# Editing a nanobody against an Actinomadura scramblase

The target is a scramblase from Actinomadura, possibly a single domain of it.

Target sequence: MSALFGTGELLFSDDVFTDWEGAVLARVRRPRQTWRTMFTSGGKLQVVRADETLLFEMPNVDTGGVDEFRVEAADGIPPASVRKRRKLSPLKLEYTVQDDAGTPLGAVKTNPAWSPVEAEGTSGSPVATARLTGGHSWTVDLRANTSPGWDAVMLAMVIIADEMQGELSGMG

Starting nanobody, numbered sequentially along the chain: DVQLQESGGGLVQAGGSLRLSCAASGSISSFSKVGWWRQAPGKEREFVARIDDDGTIKLADSVKGRFTISIDSAENTLALQMNRLKPEDTAVYYCFAYRGILYWGQGTQVTVSS

Co-folded model of the target and the binder:
Amino acid sequence: MSALFGTGELLFSDDVFTDWEGAVLARVRRPRQTWRTMFTSGGKLQVVRADETLLFEMPNVDTGGVDEFRVEAADGIPPASVRKRRKLSPLKLEYTVQDDAGTPLGAVKTNPAWSPVEAEGTSGSPVATARLTGGHSWTVDLRANTSPGWDAVMLAMVIIADEMQGELSGMG
Amino acid sequence: DVQLQESGGGLVQAGGSLRLSCAASGSISSFSKVGWWRQAPGKEREFVARIDDDGTIKLADSVKGRFTISIDSAENTLALQMNRLKPEDTAVYYCFAYRGILYWGQGTQVTVSS
Repeated sequence: MSALFGTGELLFSDDVFTDWEGAVLARVRRPRQTWRTMFTSGGKLQVVRADETLLFEMPNVDTGGVDEFRVEAADGIPPASVRKRRKLSPLKLEYTVQDDAGTPLGAVKTNPAWSPVEAEGTSGSPVATARLTGGHSWTVDLRANTSPGWDAVMLAMVIIADEMQGELSGMG
Repeated sequence: DVQLQESGGGLVQAGGSLRLSCAASGSISSFSKVGWWRQAPGKEREFVARIDDDGTIKLADSVKGRFTISIDSAENTLALQMNRLKPEDTAVYYCFAYRGILYWGQGTQVTVSS
């Protein structure tokens, strides 16, 4: 059972996370380009509940600058830092995850195709998995043994993975 | 890999019935979720019905009382009985099965005329 949603079994498509009955659990709100946002240092993506209550913010991922970022969670969700590990293999991508005190929480692992995306705790035990499916969408499995911040991190990684696929998945 | 094939779609008058079937190349009992989604032209896909591996059945509110989902173990098929069909039920119906990987069928057209 996910700490954020009462279910750990989600689907993602078209910037919307739903349960397996199509009920909206979260939406991605992207920054609008206005003349005012042209003068600020960054737009952020906001991930909100169906009632528009903020869950967390993350950097806008349309630039490919996803080597290091912070999931800036709302009240009641601990923030986390995510950093791409220097890697020695072109077949593996790995990100380390830490809390605000710098305590390791685990890692997120994937590959250049960005599917599957697999999260592990510090002992290597599974935390979450996301997989690209036919129809241009994702299955997301959030395990019940996570901290509240892990759910937010995994949603952020799914959003990143979807952007990195190289084609829009919206025809699902 | 698992292959899913829908059948039973077609044209029916409002108030009529159709029965959709989904044949699987692997055992349907091996999946943690099996069910149906639908998509009307120009609309988002919509959940219809699901059976979980603990026997729990879920139906969308729009079809409760009209649709019944079942597994025929002898035929290794998933079925959707659709009664009292309405024009708004017109869509392509997709069978799905999930076992850590989500498999989709090709879809079968259901058209309900007034």

Every structure and every effect on binding described here comes from computation, not from experiment.

## Lysine 33 to asparagine, phenylalanine 96 to leucine, glycine 100 to glutamine

With these edits to the starting nanobody, predicted binding is greatly reduced. In the original, Lys33 of CDR1 forms a salt bridge with the target's Glu9, and both Lys33 and Phe96 of CDR3 pack against the target's Trp20. The variant cannot be placed reliably. Losing the charge and the aromatic ring could both matter, but their effects cannot be separated. The starting design remains the reference, the best so far.

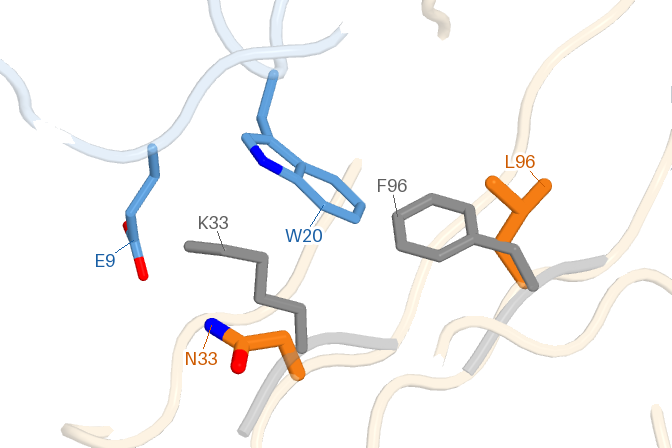
Lysine 33 to asparagine and phenylalanine 96 to leucine, laid onto the earlier pose, with old side chains gray, new ones orange and target Glu9 and Trp20 blue. The close-ups each come from a single predicted structure, whose polar contacts are dashed; the description keeps to bonds found in a majority of the models.

## Glycine 100 to glutamine, leucine 102 to isoleucine

This pair of CDR3 edits makes a better predicted binder. Ile102 keeps leucine's packing against the target's Trp20, Thr133 and Thr139, and adds a backbone hydrogen bond to Thr133. Gln100 gives up glycine's backbone hydrogen bond to target Arg131 and only grazes the surface.

Elsewhere in the nanobody, Ile101 now rests on target Thr133, while Arg45 loses its hydrogen bond to target Ser137. Isoleucine favors an extended backbone, which may help the loop lie along the target's strand, though neither edit can take sole credit. Both enter the reference.

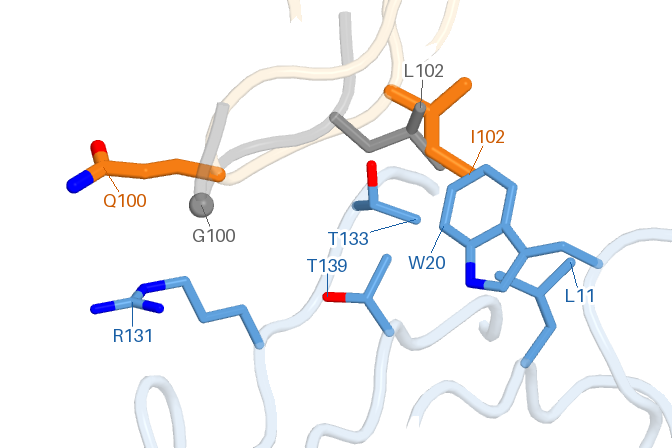
Leucine 102 to isoleucine and glycine 100 to glutamine, with target Trp20, Arg131, Thr133 and Thr139.

## Serine 32 to arginine, arginine 50 to tyrosine, phenylalanine 96 to methionine

Predicted binding is improved, and this variant becomes the reference. Ser32 in CDR1 had no lasting contact, whereas arginine forms salt bridges with the target's Glu9 and Asp141, despite lying near its positive Arg143.

In CDR2, Arg50 had a salt bridge to target Glu21 and a hydrogen bond to the backbone of target Trp20. Tyrosine trades these for packing on the same residues. Met96 stays against Trp20, and the nanobody's framework Trp37 joins it. The new charge pairing and the packing are both plausible sources of the gain.

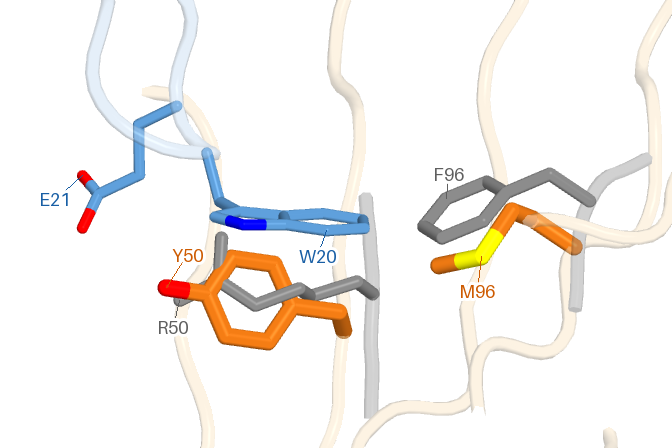
Arginine 50 to tyrosine and phenylalanine 96 to methionine, beside target Trp20 and Glu21.

## Arginine 32 to aspartate, isoleucine 101 to arginine, isoleucine 102 to phenylalanine

Together these yield a far poorer predicted binder, with no dependable pose, so the reference stands. Aspartate puts a negative charge where Arg32 paired with the target's Glu9 and Asp141, which probably causes repulsion. The other edits replace isoleucines that packed on target Thr133 with larger side chains, and their share of the loss is unknown.

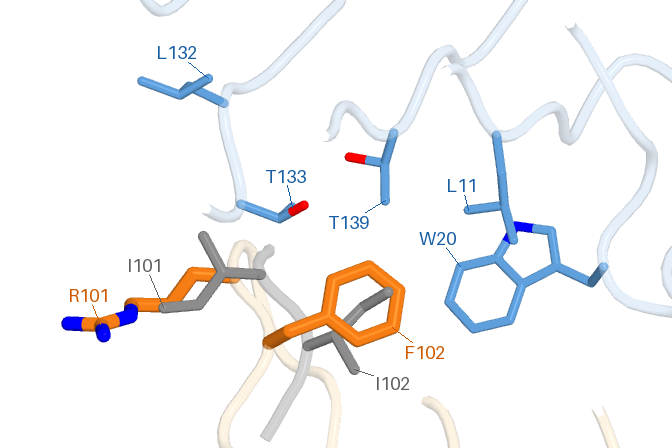
Isoleucine 102 to phenylalanine and isoleucine 101 to arginine, with target Trp20, Leu132, Thr133 and Thr139.

## Lysine 58 to leucine

This single CDR2 edit reduces predicted binding and is not kept. Leucine packs on the target's Glu21 just as lysine did, so direct contacts do not explain the drop. Lysine's positive charge may suit this acidic neighbor even without a salt bridge.

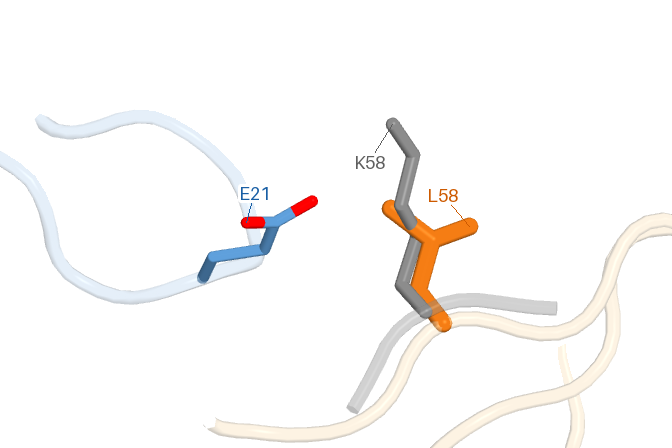
Lysine 58 to leucine, next to target Glu21.

## Tyrosine 98 to glutamate

Predicted binding is sharply reduced by glutamate at this CDR3 position. In the reference, Tyr98 lies against the target's Trp20 and Thr139, while the variant has no convincing placement. Glutamate removes a broad aromatic surface and brings a charge that is costly to bury. Since nothing else changes, the tyrosine appears important, and it stays.

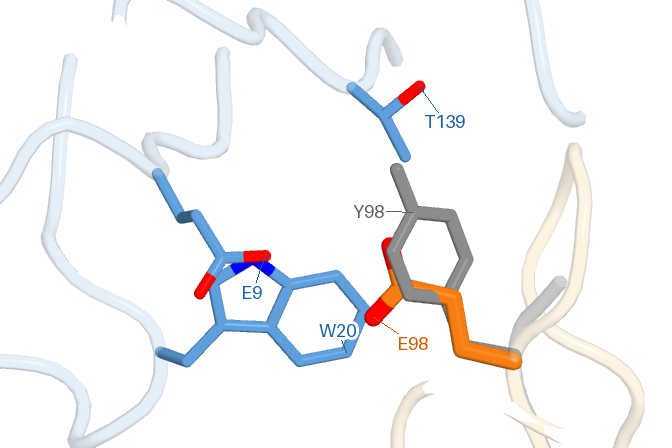
Tyrosine 98 to glutamate, laid onto the earlier pose with target Glu9, Trp20 and Thr139.

## Isoleucine 101 to aspartate

With aspartate here, predicted binding is essentially unchanged. Ile101 packed on the target's Thr133, whereas Asp101 only brushes target Leu132, and the nanobody's Ile102 loses its backbone hydrogen bond to Thr133. Neither lost contact seems essential. The reference keeps isoleucine.

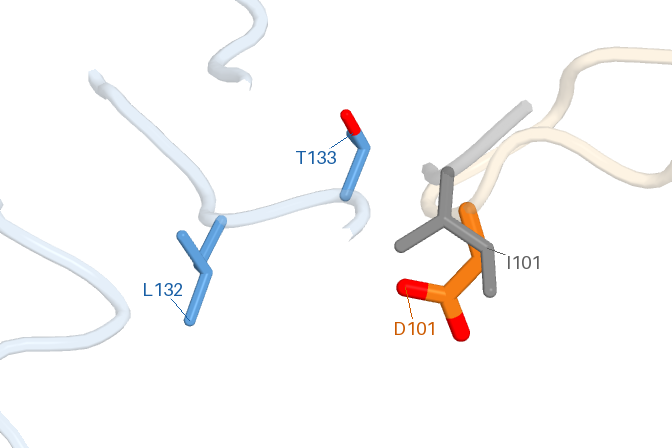
Isoleucine 101 to aspartate, near target Leu132 and Thr133.

## Arginine 32 to aspartate, tyrosine 50 to arginine, isoleucine 102 to alanine

The combination is a much poorer predicted binder and is set aside. Its pose is uncertain, but the edits remove Arg32's charge pairing, Tyr50's ring beside target Trp20, and most of the side chain with which Ile102 reached target Trp20, Thr133 and Thr139. Any of these could contribute.

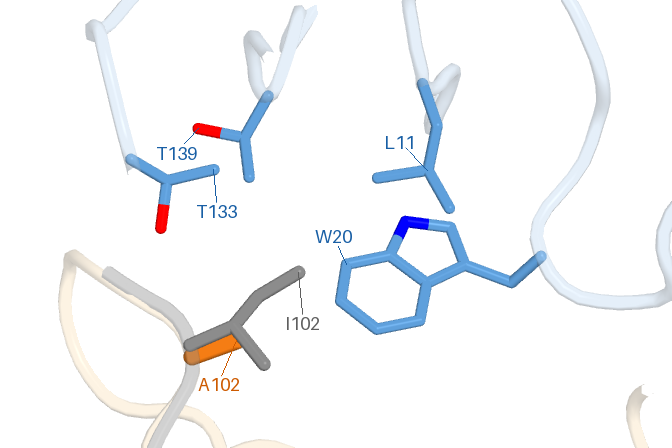
Isoleucine 102 to alanine, laid onto the earlier pose with target Leu11, Trp20, Thr133 and Thr139.

## Arginine 32 to proline

Proline alone greatly reduces predicted binding, so arginine is retained. No trustworthy pose emerges. Proline cannot form arginine's salt bridges to the target's Glu9 and Asp141, and its ring also restricts the backbone, so this variant confounds charge with loop shape.

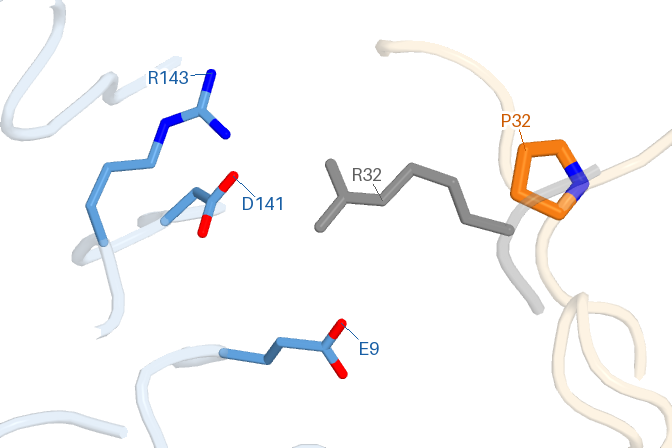
Arginine 32 to proline, with target Glu9, Asp141 and Arg143.

## Arginine 32 to glycine

This variant is also a far poorer predicted binder, and the reference holds. Gly32 makes no persistent contact with the target. Rigid proline and flexible glycine both lose heavily, which points to what they share: neither offers a long, positive side chain to the target's Glu9 and Asp141.

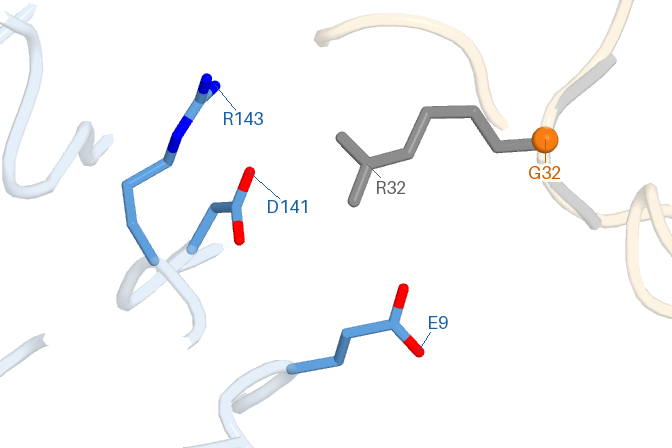
Arginine 32 to glycine, with target Glu9, Asp141 and Arg143.

## Tyrosine 50 to arginine, tyrosine 98 to glycine

Replacing both tyrosines leaves predicted binding much reduced, and neither edit is kept. Both rings packed against the target's Trp20, and without them the nanobody finds no reliable position. Arginine at 50 was compatible with a pose in earlier designs, so stripping Tyr98 is the likelier culprit, although this variant does not isolate it.

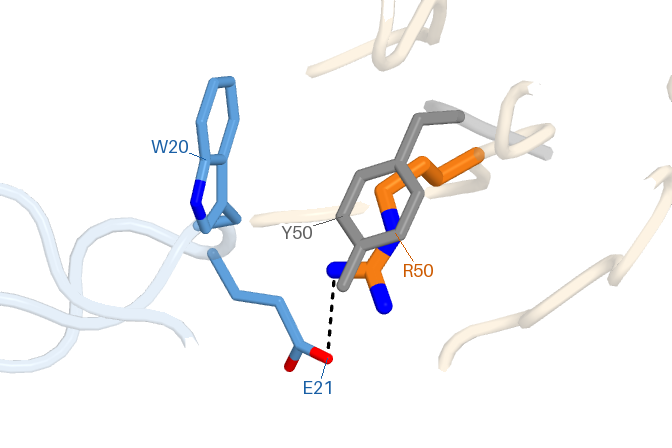
Tyrosine 50 to arginine, beside target Trp20 and Glu21.

## Arginine 32 to tryptophan, lysine 58 to histidine, glutamine 100 to tyrosine

The result is a poorer predicted binder that does not replace the reference. His58 makes a hydrogen bond to the target's Glu21, where lysine only packed, and Tyr100 rests on target Arg131 as glutamine did. Trp32, however, holds no stable contact. The lost salt bridges probably contribute, though the contacts do not explain why this drop is milder than with glycine at 32.

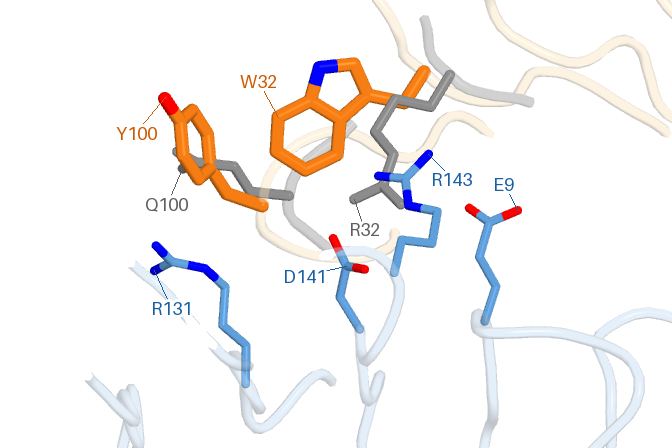
Glutamine 100 to tyrosine and arginine 32 to tryptophan, with target Glu9, Arg131, Asp141 and Arg143.

## Lysine 58 to arginine, methionine 96 to leucine, tyrosine 98 to threonine

Predicted binding is steeply reduced, with no credible pose, and the edits are dropped. Arg58 preserves the positive charge near target Glu21, but the other edits alter side chains that packed on target Trp20. Threonine is too short to cover the surface Tyr98 did. That fits the other replacements at 98, though leucine or arginine may share the blame.

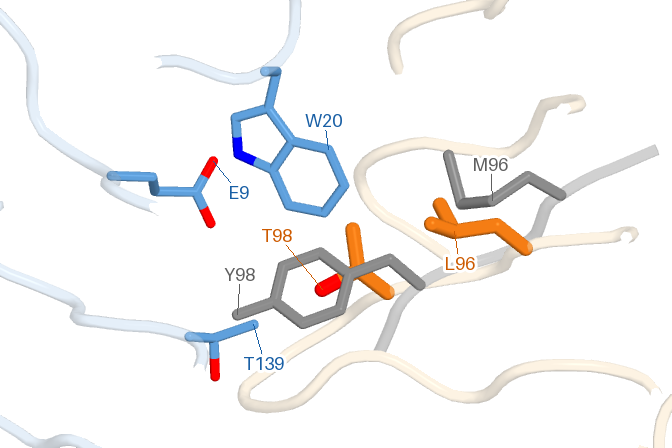
Tyrosine 98 to threonine and methionine 96 to leucine, with target Glu9, Trp20 and Thr139.

## Aspartate 52 to glutamate

Lengthening this CDR2 side chain improves predicted binding, and the variant becomes the reference. Both aspartate and glutamate sit near the target's Glu9, negative beside negative, so the contacts at this position do not account for the gain. Perhaps the extra carbon lets the charge settle more comfortably.

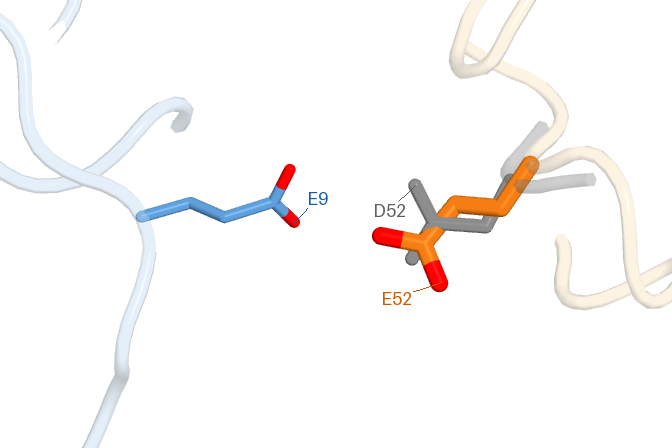
Aspartate 52 to glutamate, near target Glu9.

## Glutamine 100 to glutamate, isoleucine 101 to glutamine, isoleucine 102 to tyrosine

These CDR3 edits give a much poorer predicted binder whose placement is unresolved, and they are not adopted. In the reference, Gln100 and Ile101 pack on target Arg131, and Gln100's backbone hydrogen-bonds to target Thr139. Tyrosine may be too bulky for Ile102's place among target Trp20, Thr133 and Thr139, but the other edits could also be responsible.

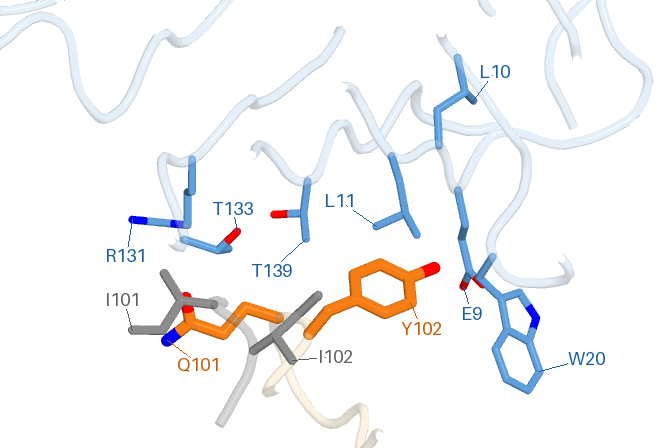
Isoleucine 102 to tyrosine and isoleucine 101 to glutamine, with target residues including Trp20, Arg131, Thr133 and Thr139.

## What this target wants from a binder

The best design overall carries Arg32, Tyr50, Glu52, Met96, Gln100 and Ile102 as its changes. It is a far better predicted binder than the starting nanobody, with a confidently modelled interface.

Final sequence: DVQLQESGGGLVQAGGSLRLSCAASGSISSFRKVGWWRQAPGKEREFVAYIEDDGTIKLADSVKGRFTISIDSAENTLALQMNRLKPEDTAVYYCMAYRQIIYWGQGTQVTVSS

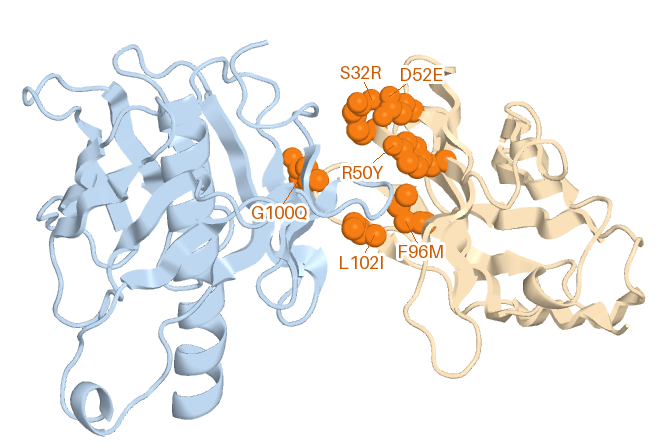
The final complex, with the target pale blue, the nanobody pale orange and its changed side chains as orange spheres.

The predictions favor aromatic and hydrophobic packing around the target's Trp20, supplied by the nanobody's Trp37, Tyr50, Met96, Tyr98 and Ile102. Of these, Tyr98 has the clearest individual support. They also favor positive side chains facing the target's acids: Arg32 and Lys33 form salt bridges with target Glu9 in the final model, and Lys58 does better than leucine beside target Glu21. Glutamate is preferred to aspartate at 52, for unclear reasons.

Along the target's strands, the favored CDR3 has Gln100 and Ile102, with backbone hydrogen bonds to target Thr139 and Thr133 respectively, while position 101 tolerates aspartate. The predictions argue against removing Arg32's charge or Tyr98's ring. Alanine and aromatic residues at 102 also look unpromising, though they appear only alongside other edits.